# A Minibinder Against a TrfB-Family Repressor Domain, Mutation by Mutation

The target is the TrfB transcriptional repressor protein domain-containing protein from *Hahella*.

Target sequence: MTEEQFRIAISGMELAESNRIIAHDLLVKHVRRKLIVRRTGLSNTRIGQIEKNVLANYAKRLEALGLVRVEVLVSPENVAQVRAMEELDRFPAYSEQGTEDETLEAATS

The starting design is a 68-residue minibinder.

Starting design: SEEEEDDYMTIDIVVDEEAEDDEEFREMMRMIRRYVRERLREAIKRGKKKLRVRLWLKPRDAERFARL

Backbone model:
Amino acid sequence: MTEEQFRIAISGMELAESNRIIAHDLLVKHVRRKLIVRRTGLSNTRIGQIEKNVLANYAKRLEALGLVRVEVLVSPENVAQVRAMEELDRFPAYSEQGTEDETLEAATS
Amino acid sequence: SEEEEDDYMTIDIVVDEEAEDDEEFREMMRMIRRYVRERLREAIKRGKKKLRVRLWLKPRDAERFARL
Repeated sequence: MTEEQFRIAISGMELAESNRIIAHDLLVKHVRRKLIVRRTGLSNTRIGQIEKNVLANYAKRLEALGLVRVEVLVSPENVAQVRAMEELDRFPAYSEQGTEDETLEAATS
Repeated sequence: SEEEEDDYMTIDIVVDEEAEDDEEFREMMRMIRRYVRERLREAIKRGKKKLRVRLWLKPRDAERFARL
């Protein structure tokens, strides 16, 4: 999540400053939860709930703008398959997800 | 969550402009896949195992994606 995405995600939420800092560490800086647990004394479950609440609010805001969510889980195995298809230069028979992209928003996220 | 939140890095990719035609959409998907590959490398370097991508598309592009 970028700084701008985070700012949008927390808008209209009632977050204590400590919870906002935790969410920023998780979503923007990608700090490990173990470090946050050590620094704050909060449980791993509580920290996970803070993250989920911010992600859910961001989703609600984007849905309100008329955007549709597509979720993809990507792993090293799955990425290697996609990379091989691109190197074989546009084999459209296997790529039912499309082979082109033009948006700069993805590049800045 | 028992997916062990430390096993995933979650990213949001927001596409708030609609592709004008199928060619532009395909180019957009190629750029997104390239970006996702880069973000997965970063996730692995941080000790994560997987990348959870939340892709946000205009309705017409979401329909194009679903037909892939």

Its center is strand 2, where Leu51, Val53, Leu55 and Leu57 pair backbone to backbone with the target strand running from Val68 to Val74. Beside them, the binder's Trp56 covers a largely greasy patch around the target's Ala59, Leu62 and Leu67. Strand 1 lies near the target's Gln5 and Tyr58, helix 2 reaches Ser75 and Val79, and helix 3 rests on Val68 and Val70. Structures and outcomes alike are computed, not measured: each effect comes from comparing how favorable a structure prediction model finds the interfaces.

## 1. D6E/D12F

Asp6, in helix 1, packs against the target's Arg33. Asp12, in strand 1, sits against the target's Tyr58 and makes a backbone hydrogen bond to Gln5. With D6E/D12F, the predicted association of this binder with the target seems to improve, and both mutations carry forward. Glu6 has no lasting contact, while Phe12 keeps the bond to Gln5 and now covers the target's Met1, Leu55 and Tyr58. A nonpolar ring probably suits that greasy pocket better than a charged side chain, though the pair was tested together.

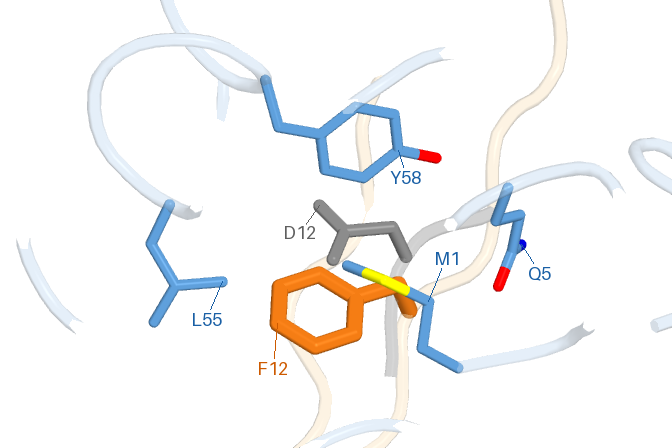
D12F with the target's Met1, Gln5, Leu55 and Tyr58; the old side chain is gray, the new one orange and the target's residues blue. Throughout, dashed lines are the polar contacts of just the one model drawn; the discussion ignores those that don't recur across predictions.

## 2. E27V/W56Y

Glu27, in helix 2, only grazes the target's Phe91 and Pro92. Trp56, in strand 2, covers the target's Ala59, Leu62, Glu63, Leu67, Val68 and Arg69. Relative to the best design so far, E27V/W56Y seems to disfavor complex formation with the target, so the model predicts a loss and neither mutation is kept. Val27 touches nothing steadily, and Tyr56 gives up Glu63 and Val68. The smaller, more polar ring likely fills this patch less well.

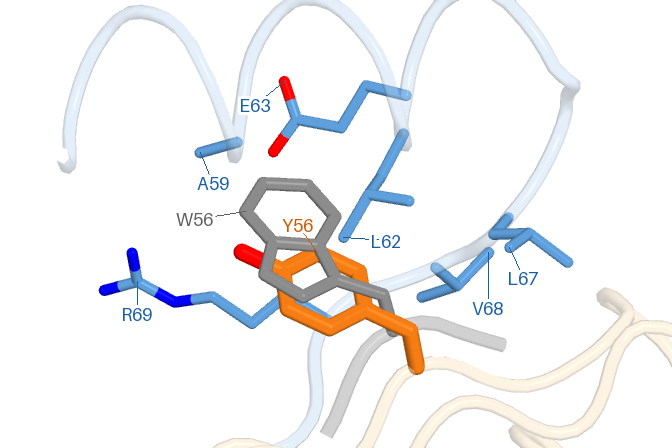
W56Y with the target's Ala59, Leu62, Glu63, Leu67, Val68 and Arg69.

## 3. R33M/V53W

The binder's Arg33, in helix 2, packs on the target's Val82 and forms a salt bridge with Glu86. Val53, in strand 2, pairs through its backbone with the target's Val72. According to the structural model, R33M/V53W greatly decreases binding to the target, and the best design so far stands. Met33 moves to the target's Met85 without a salt bridge, while Trp53 packs on Val72 but loses the backbone pairing. The large indole may be too bulky for this strand position, although the loss of Arg33's charge could also contribute.

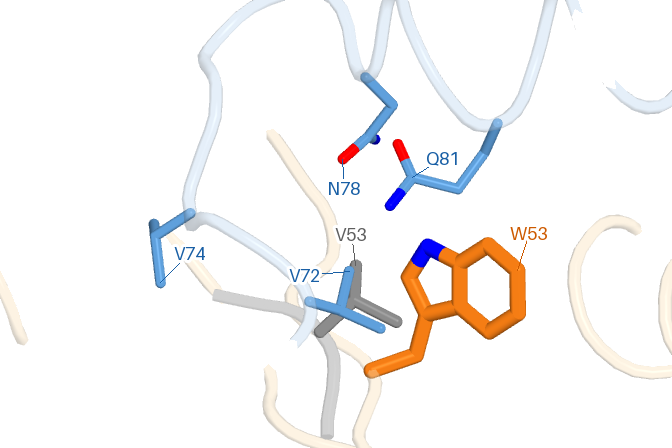
V53W with the target's Val72, Val74, Asn78 and Gln81.

## 4. E6N/L55M

Glu6, in helix 1, has no steady partner. Leu55, in the middle of strand 2, pairs with the target's Val70 through its backbone and packs on it. Under the E6N/L55M variant, interaction with the target is predicted to be disfavoured, and the candidate is set aside. Asn6 remains without a partner, and Met55 keeps both contacts with Val70. Nothing in these contacts explains the loss.

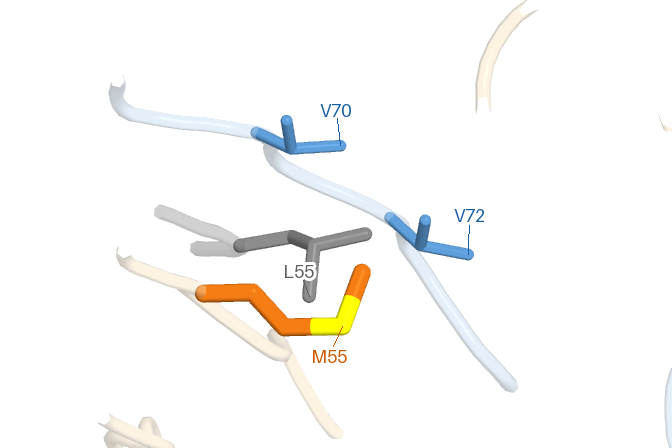
L55M with the target's Val70 and Val72.

## 5. E17F/F65S

Glu17, in a loop, rests on the target's Thr99. Phe65, in helix 3, packs on the target's Val70 and Val72. With E17F/F65S, predicted binding comes out much weaker than for the best design so far, which is unchanged. Phe17 finds no stable contact, and Ser65 just brushes Val70. Swapping a large aromatic for a small polar side chain beside two valines probably costs hydrophobic contact, but the loop mutation may share the blame.

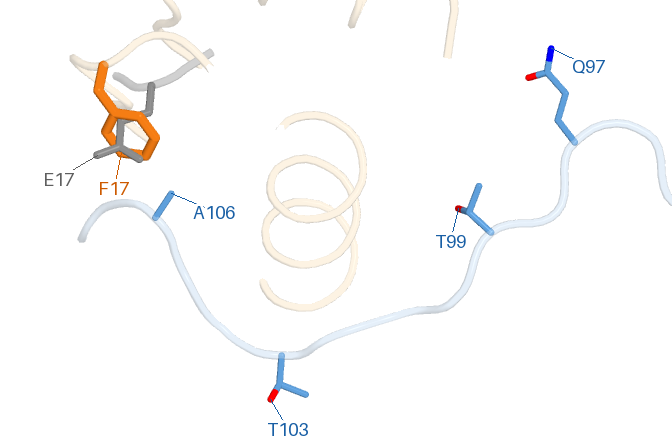
E17F with the target's Gln97, Thr99, Thr103 and Ala106.

## 6. E20D/E24F/L40K

Glu20, in a loop, is free of the target, and Glu24, in helix 2, lightly touches Tyr94. Leu40, farther along helix 2, packs on the target's Ser75 and Val79. With E20D/E24F/L40K, the predicted association of this binder with the target seems to deteriorate badly, and none of the three is kept. Asp20 and Phe24 make no steady contact. Lys40 still reaches Val79, and now Val74, but neighboring helix 2 contacts are lost, including Arg37's salt bridge with the target's Glu86. A charged side chain is likely a poor match for this mostly nonpolar surface.

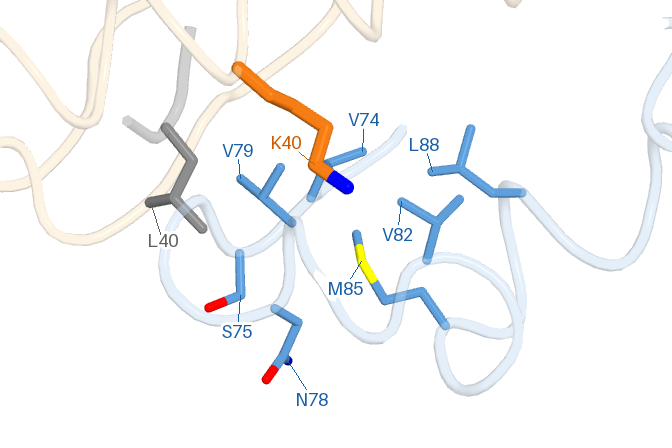
L40K with the target's Val74, Ser75, Asn78, Val79, Val82, Met85 and Leu88.

## 7. I13L/M31L

Ile13, in strand 1, makes no steady contact, and Met31, in helix 2, merely skims the target's Ala107. Relative to the best design so far, I13L/M31L seems to disfavor complex formation with the target, again as a prediction, and the design does not advance. Neither new leucine holds a steady contact. The interface therefore offers no clear reason for the drop.

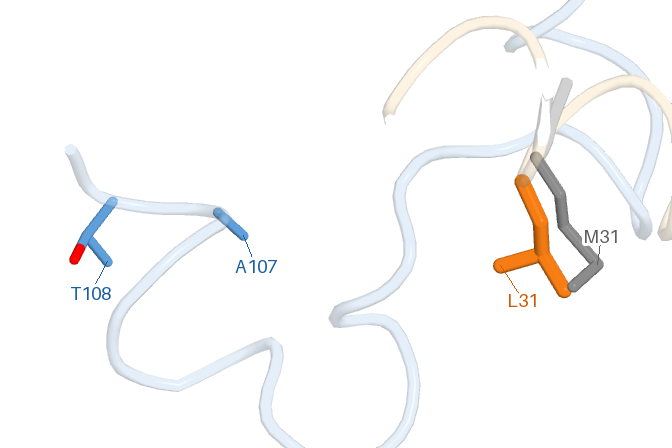
M31L with the target's Ala107 and Thr108.

## 8. V15T/L55S

Val15, in strand 1, lightly touches the target's Leu67. Leu55 pairs with and packs on Val70, as before. According to the structural model, V15T/L55S decreases binding to the target by a wide margin, and both mutations are dropped. Thr15 behaves much like Val15. Ser55 keeps the backbone pairing but no longer packs on Val70, and the binder's Arg37 loses its salt bridge with Glu86. A small polar side chain probably leaves Val70 poorly covered.

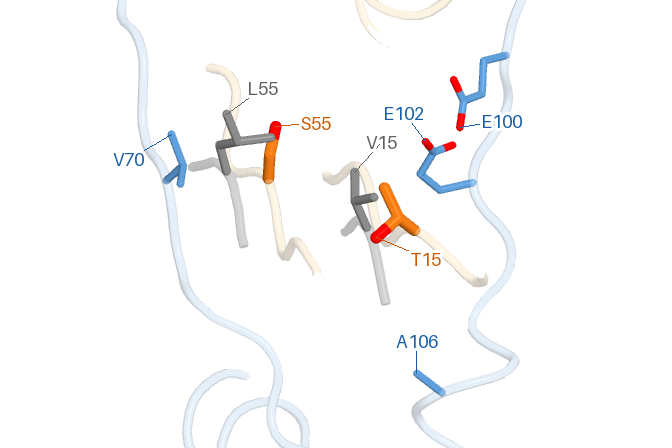
L55S and V15T with the target's Val70, Glu100, Glu102 and Ala106.

## 9. F12I/E23A/L57A

Phe12 covers the target's Met1, Leu55 and Tyr58 and bonds to Gln5 through its backbone. Glu23, in helix 2, contacts nothing steadily, while Leu57, near the end of strand 2, pairs with the target's Val68. Under the F12I/E23A/L57A variant, interaction with the target is predicted to be disfavoured, so the best design so far remains. Ile12 retains only Tyr58, Ala23 is still idle, and Ala57 keeps its backbone pairing. Both hydrophobic replacements are smaller, which may explain the thinner packing, but their effects cannot be separated.

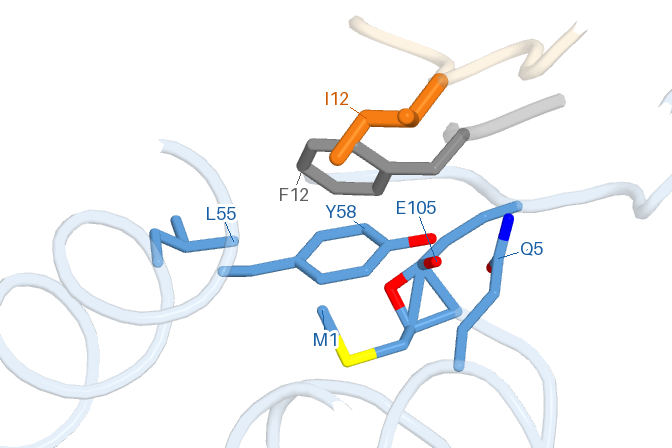
F12I with the target's Met1, Gln5, Leu55, Tyr58 and Glu105.

## 10. E17A/E23D/R54K

Glu17 rests on the target's Thr99, and Glu23 has no steady contact. Arg54, in strand 2, forms a salt bridge with the target's Glu71 but also lies close to the like-charged Arg69. With E17A/E23D/R54K, predicted binding comes out much weaker than for the best design so far, and no change is retained. Ala17 and Asp23 make no lasting contact. Lys54 still packs on Glu71 without the salt bridge, and stays near Arg69. It may thus keep the repulsion while losing the compensating attraction.

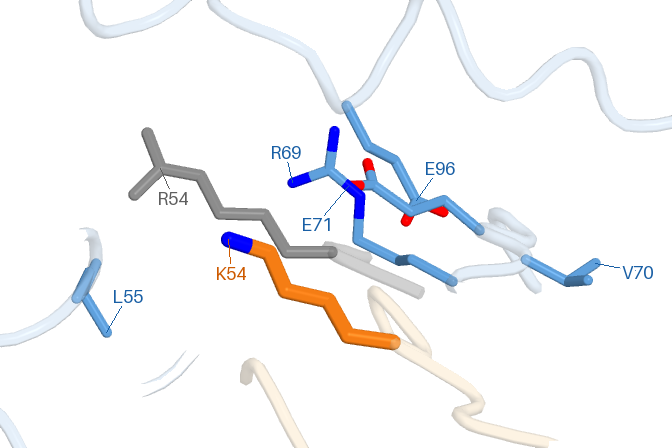
R54K with the target's Leu55, Arg69, Val70, Glu71 and Glu96.

## 11. R52K/V53T

Arg52, in strand 2, packs on the target's Glu71 and Leu73 and makes a salt bridge with Glu71. Val53 pairs with Val72. With R52K/V53T, the predicted association of this binder with the target seems to deteriorate strongly, and the candidate goes no further. Lys52 keeps its packing on Glu71 but loses the salt bridge and Leu73, whereas Thr53 preserves the pairing and packs on Val72. The weaker hold on Glu71 is a plausible cause, though a polar side chain at 53 may matter too.

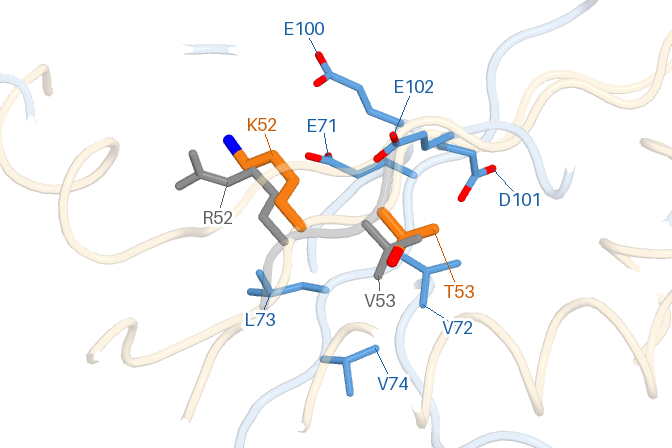
V53T and R52K with the target's Glu71, Val72, Leu73, Val74, Glu100, Asp101 and Glu102.

## 12. F12Y/L51M/R52H

Phe12 and Arg52 hold the contacts already described, and Leu51, at the start of strand 2's pairing, bonds to the target's Val74 through its backbone. Relative to the best design so far, F12Y/L51M/R52H seems to strongly disfavor complex formation with the target in this prediction, and all three mutations are discarded. Tyr12 loses Met1 and the bond to Gln5, Met51 keeps its pairing, and His52 holds Leu73 but not Glu71. The added hydroxyl at 12 and the lost salt bridge at 52 are both possible causes.

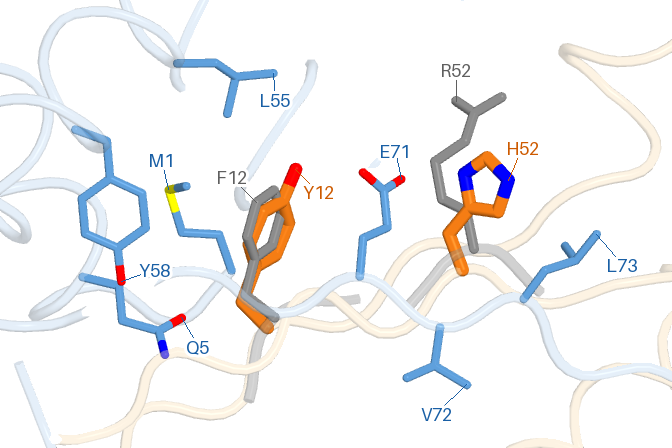
F12Y and R52H with the target's Met1, Gln5, Leu55, Tyr58, Glu71, Val72 and Leu73.

## 13. Y35F/L57E

Tyr35, in helix 2, has no steady contact in the best design so far, and Leu57 pairs with the target's Val68. According to the structural model, Y35F/L57E greatly decreases binding to the target, and neither mutation is adopted. The model cannot place this binder reliably, so its new contacts cannot be read. A negative charge among hydrophobic residues at 57 is a likely problem, but Y35F was present as well.

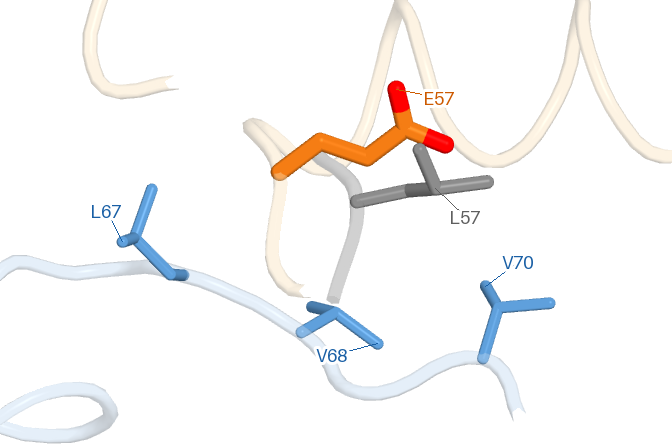
L57E with the target's Leu67, Val68 and Val70.

## 14. R46M/A66L/L68Q

Arg46, at the end of helix 2, packs on the target's His30, and its side chain hydrogen-bonds to the backbone of Lys29. Ala66, in helix 3, and Leu68, at the chain's end, lack steady contacts. Under the R46M/A66L/L68Q variant, interaction with the target is predicted to be favoured, and all three mutations join the best design so far. Met46 stays on His30, Leu66 now packs on Val70, and Gln68 remains free. The binder's Gly47 also gains a backbone bond to the target's Arg32. Extra hydrophobic cover from Leu66 may help, but no single mutation can be credited.

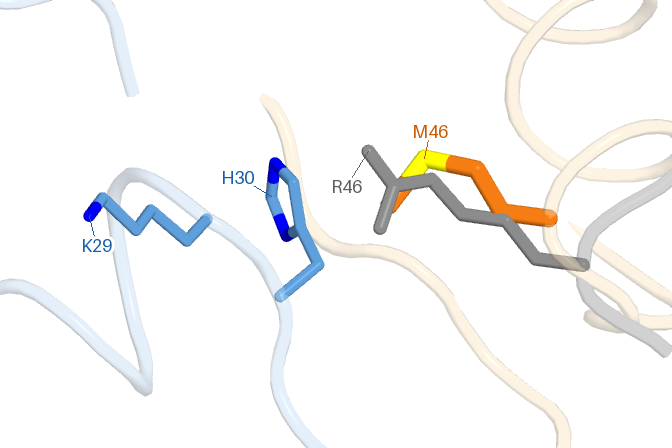
R46M with the target's Lys29 and His30.

## 15. I13M/L57T

Ile13 has no steady contact, and Leu57 still pairs with the target's Val68. With I13M/L57T, predicted binding comes out much weaker than for the best design so far, which keeps its isoleucine and leucine. Met13 only brushes Gln5. Thr57 maintains the pairing, yet the binder's Leu55 and Phe65 both lose Val70, and Gly47 loses Arg32. A smaller, more polar side chain at 57 may weaken the surrounding hydrophobic packing.

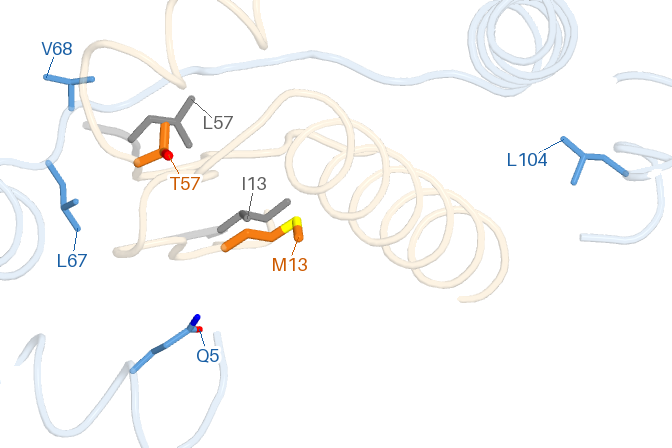
L57T and I13M with the target's Gln5, Leu67, Val68 and Leu104.

## 16. K48R/R54V

Lys48, in the loop before strand 2, lies near the like-charged Arg32 of the target. Arg54 packs on Arg69 and Glu71 and has a salt bridge with Glu71. With K48R/R54V, the predicted association of this binder with the target seems to improve, and both mutations carry forward. Arg48's side chain hydrogen-bonds to the backbone of His30 and packs on Arg32, while Val54 packs on Arg69. Valine gives up the salt bridge but removes a positive charge beside Arg69, which may be a net gain; Arg48 could equally contribute.

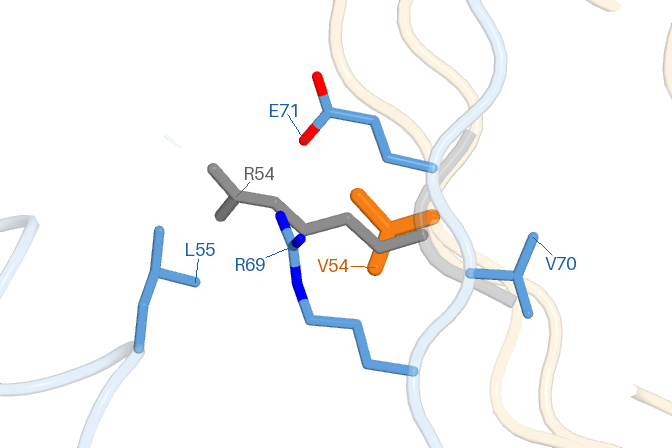
R54V with the target's Leu55, Arg69, Val70 and Glu71.

## 17. M31F/K50R

Met31 makes no steady contact, and Lys50, at the start of strand 2, lightly touches the target's Val74 and Ser75. Relative to the best design so far, M31F/K50R seems to leave complex formation with the target unaffected, by prediction, and the existing design is retained. Phe31 is still without a partner. Arg50 packs on Ser75, but the binder's Glu6 loses a salt bridge with Arg32, so a small gain and a loss may offset each other.

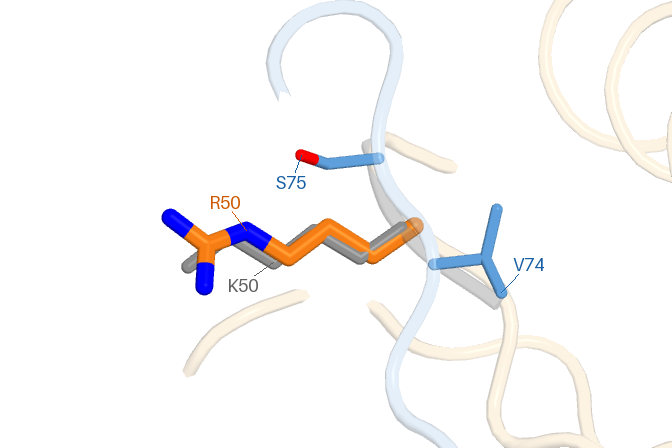
K50R with the target's Val74 and Ser75.

## The overall best design

The best design overall is the one reached with K48R/R54V. It carries D6E, D12F, R46M, K48R, R54V, A66L and L68Q, and is predicted to bind far better than the start, with a confidently modelled interface.

Final design: SEEEEEDYMTIFIVVDEEAEDDEEFREMMRMIRRYVRERLREAIKMGRKKLRVVLWLKPRDAERFLRQ

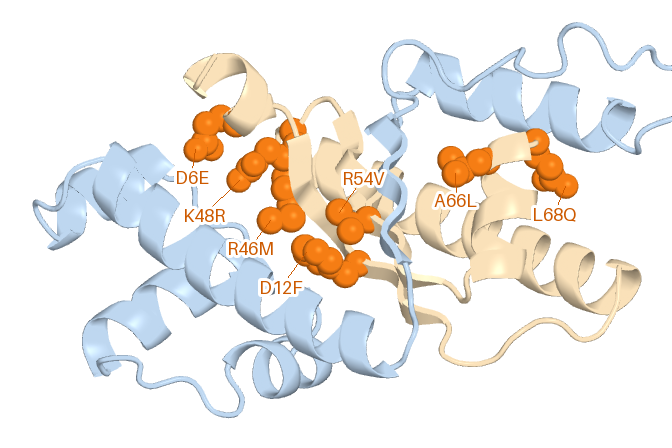
The whole final complex, with the target pale blue, the binder pale orange and the side chains that differ from the start shown as orange spheres.

## What this target favors in a binder

The predictions favor a hydrophobic strand paired with the target's Val68 to Val74. Leu51, Val53, Leu55 and Leu57 carry that pairing, and every replacement tried there belongs to a weaker candidate, even where the backbone bonds survive. Polar, charged or poorly sized side chains are best avoided, though most were tested in company. Trp56 suits the patch around Leu62 and Leu67, where tyrosine covers less.

Position 12 favors phenylalanine over aspartate, isoleucine or tyrosine, to cover Met1, Leu55 and Tyr58. Helix 3 seems to want bulky hydrophobics facing Val70, namely Phe65 and probably Leu66, and helix 2 a leucine at 40 near Val79.

Charge needs precise placement. Arginine at 52 appears to suit Glu71 better than lysine or histidine. At 54, close to Arg69, uncharged valine looks preferable to lysine or arginine, while Arg48 may help by reaching the backbone of His30. These shared trials make the lessons good working hypotheses, and whether any of these designs truly binds remains unknown.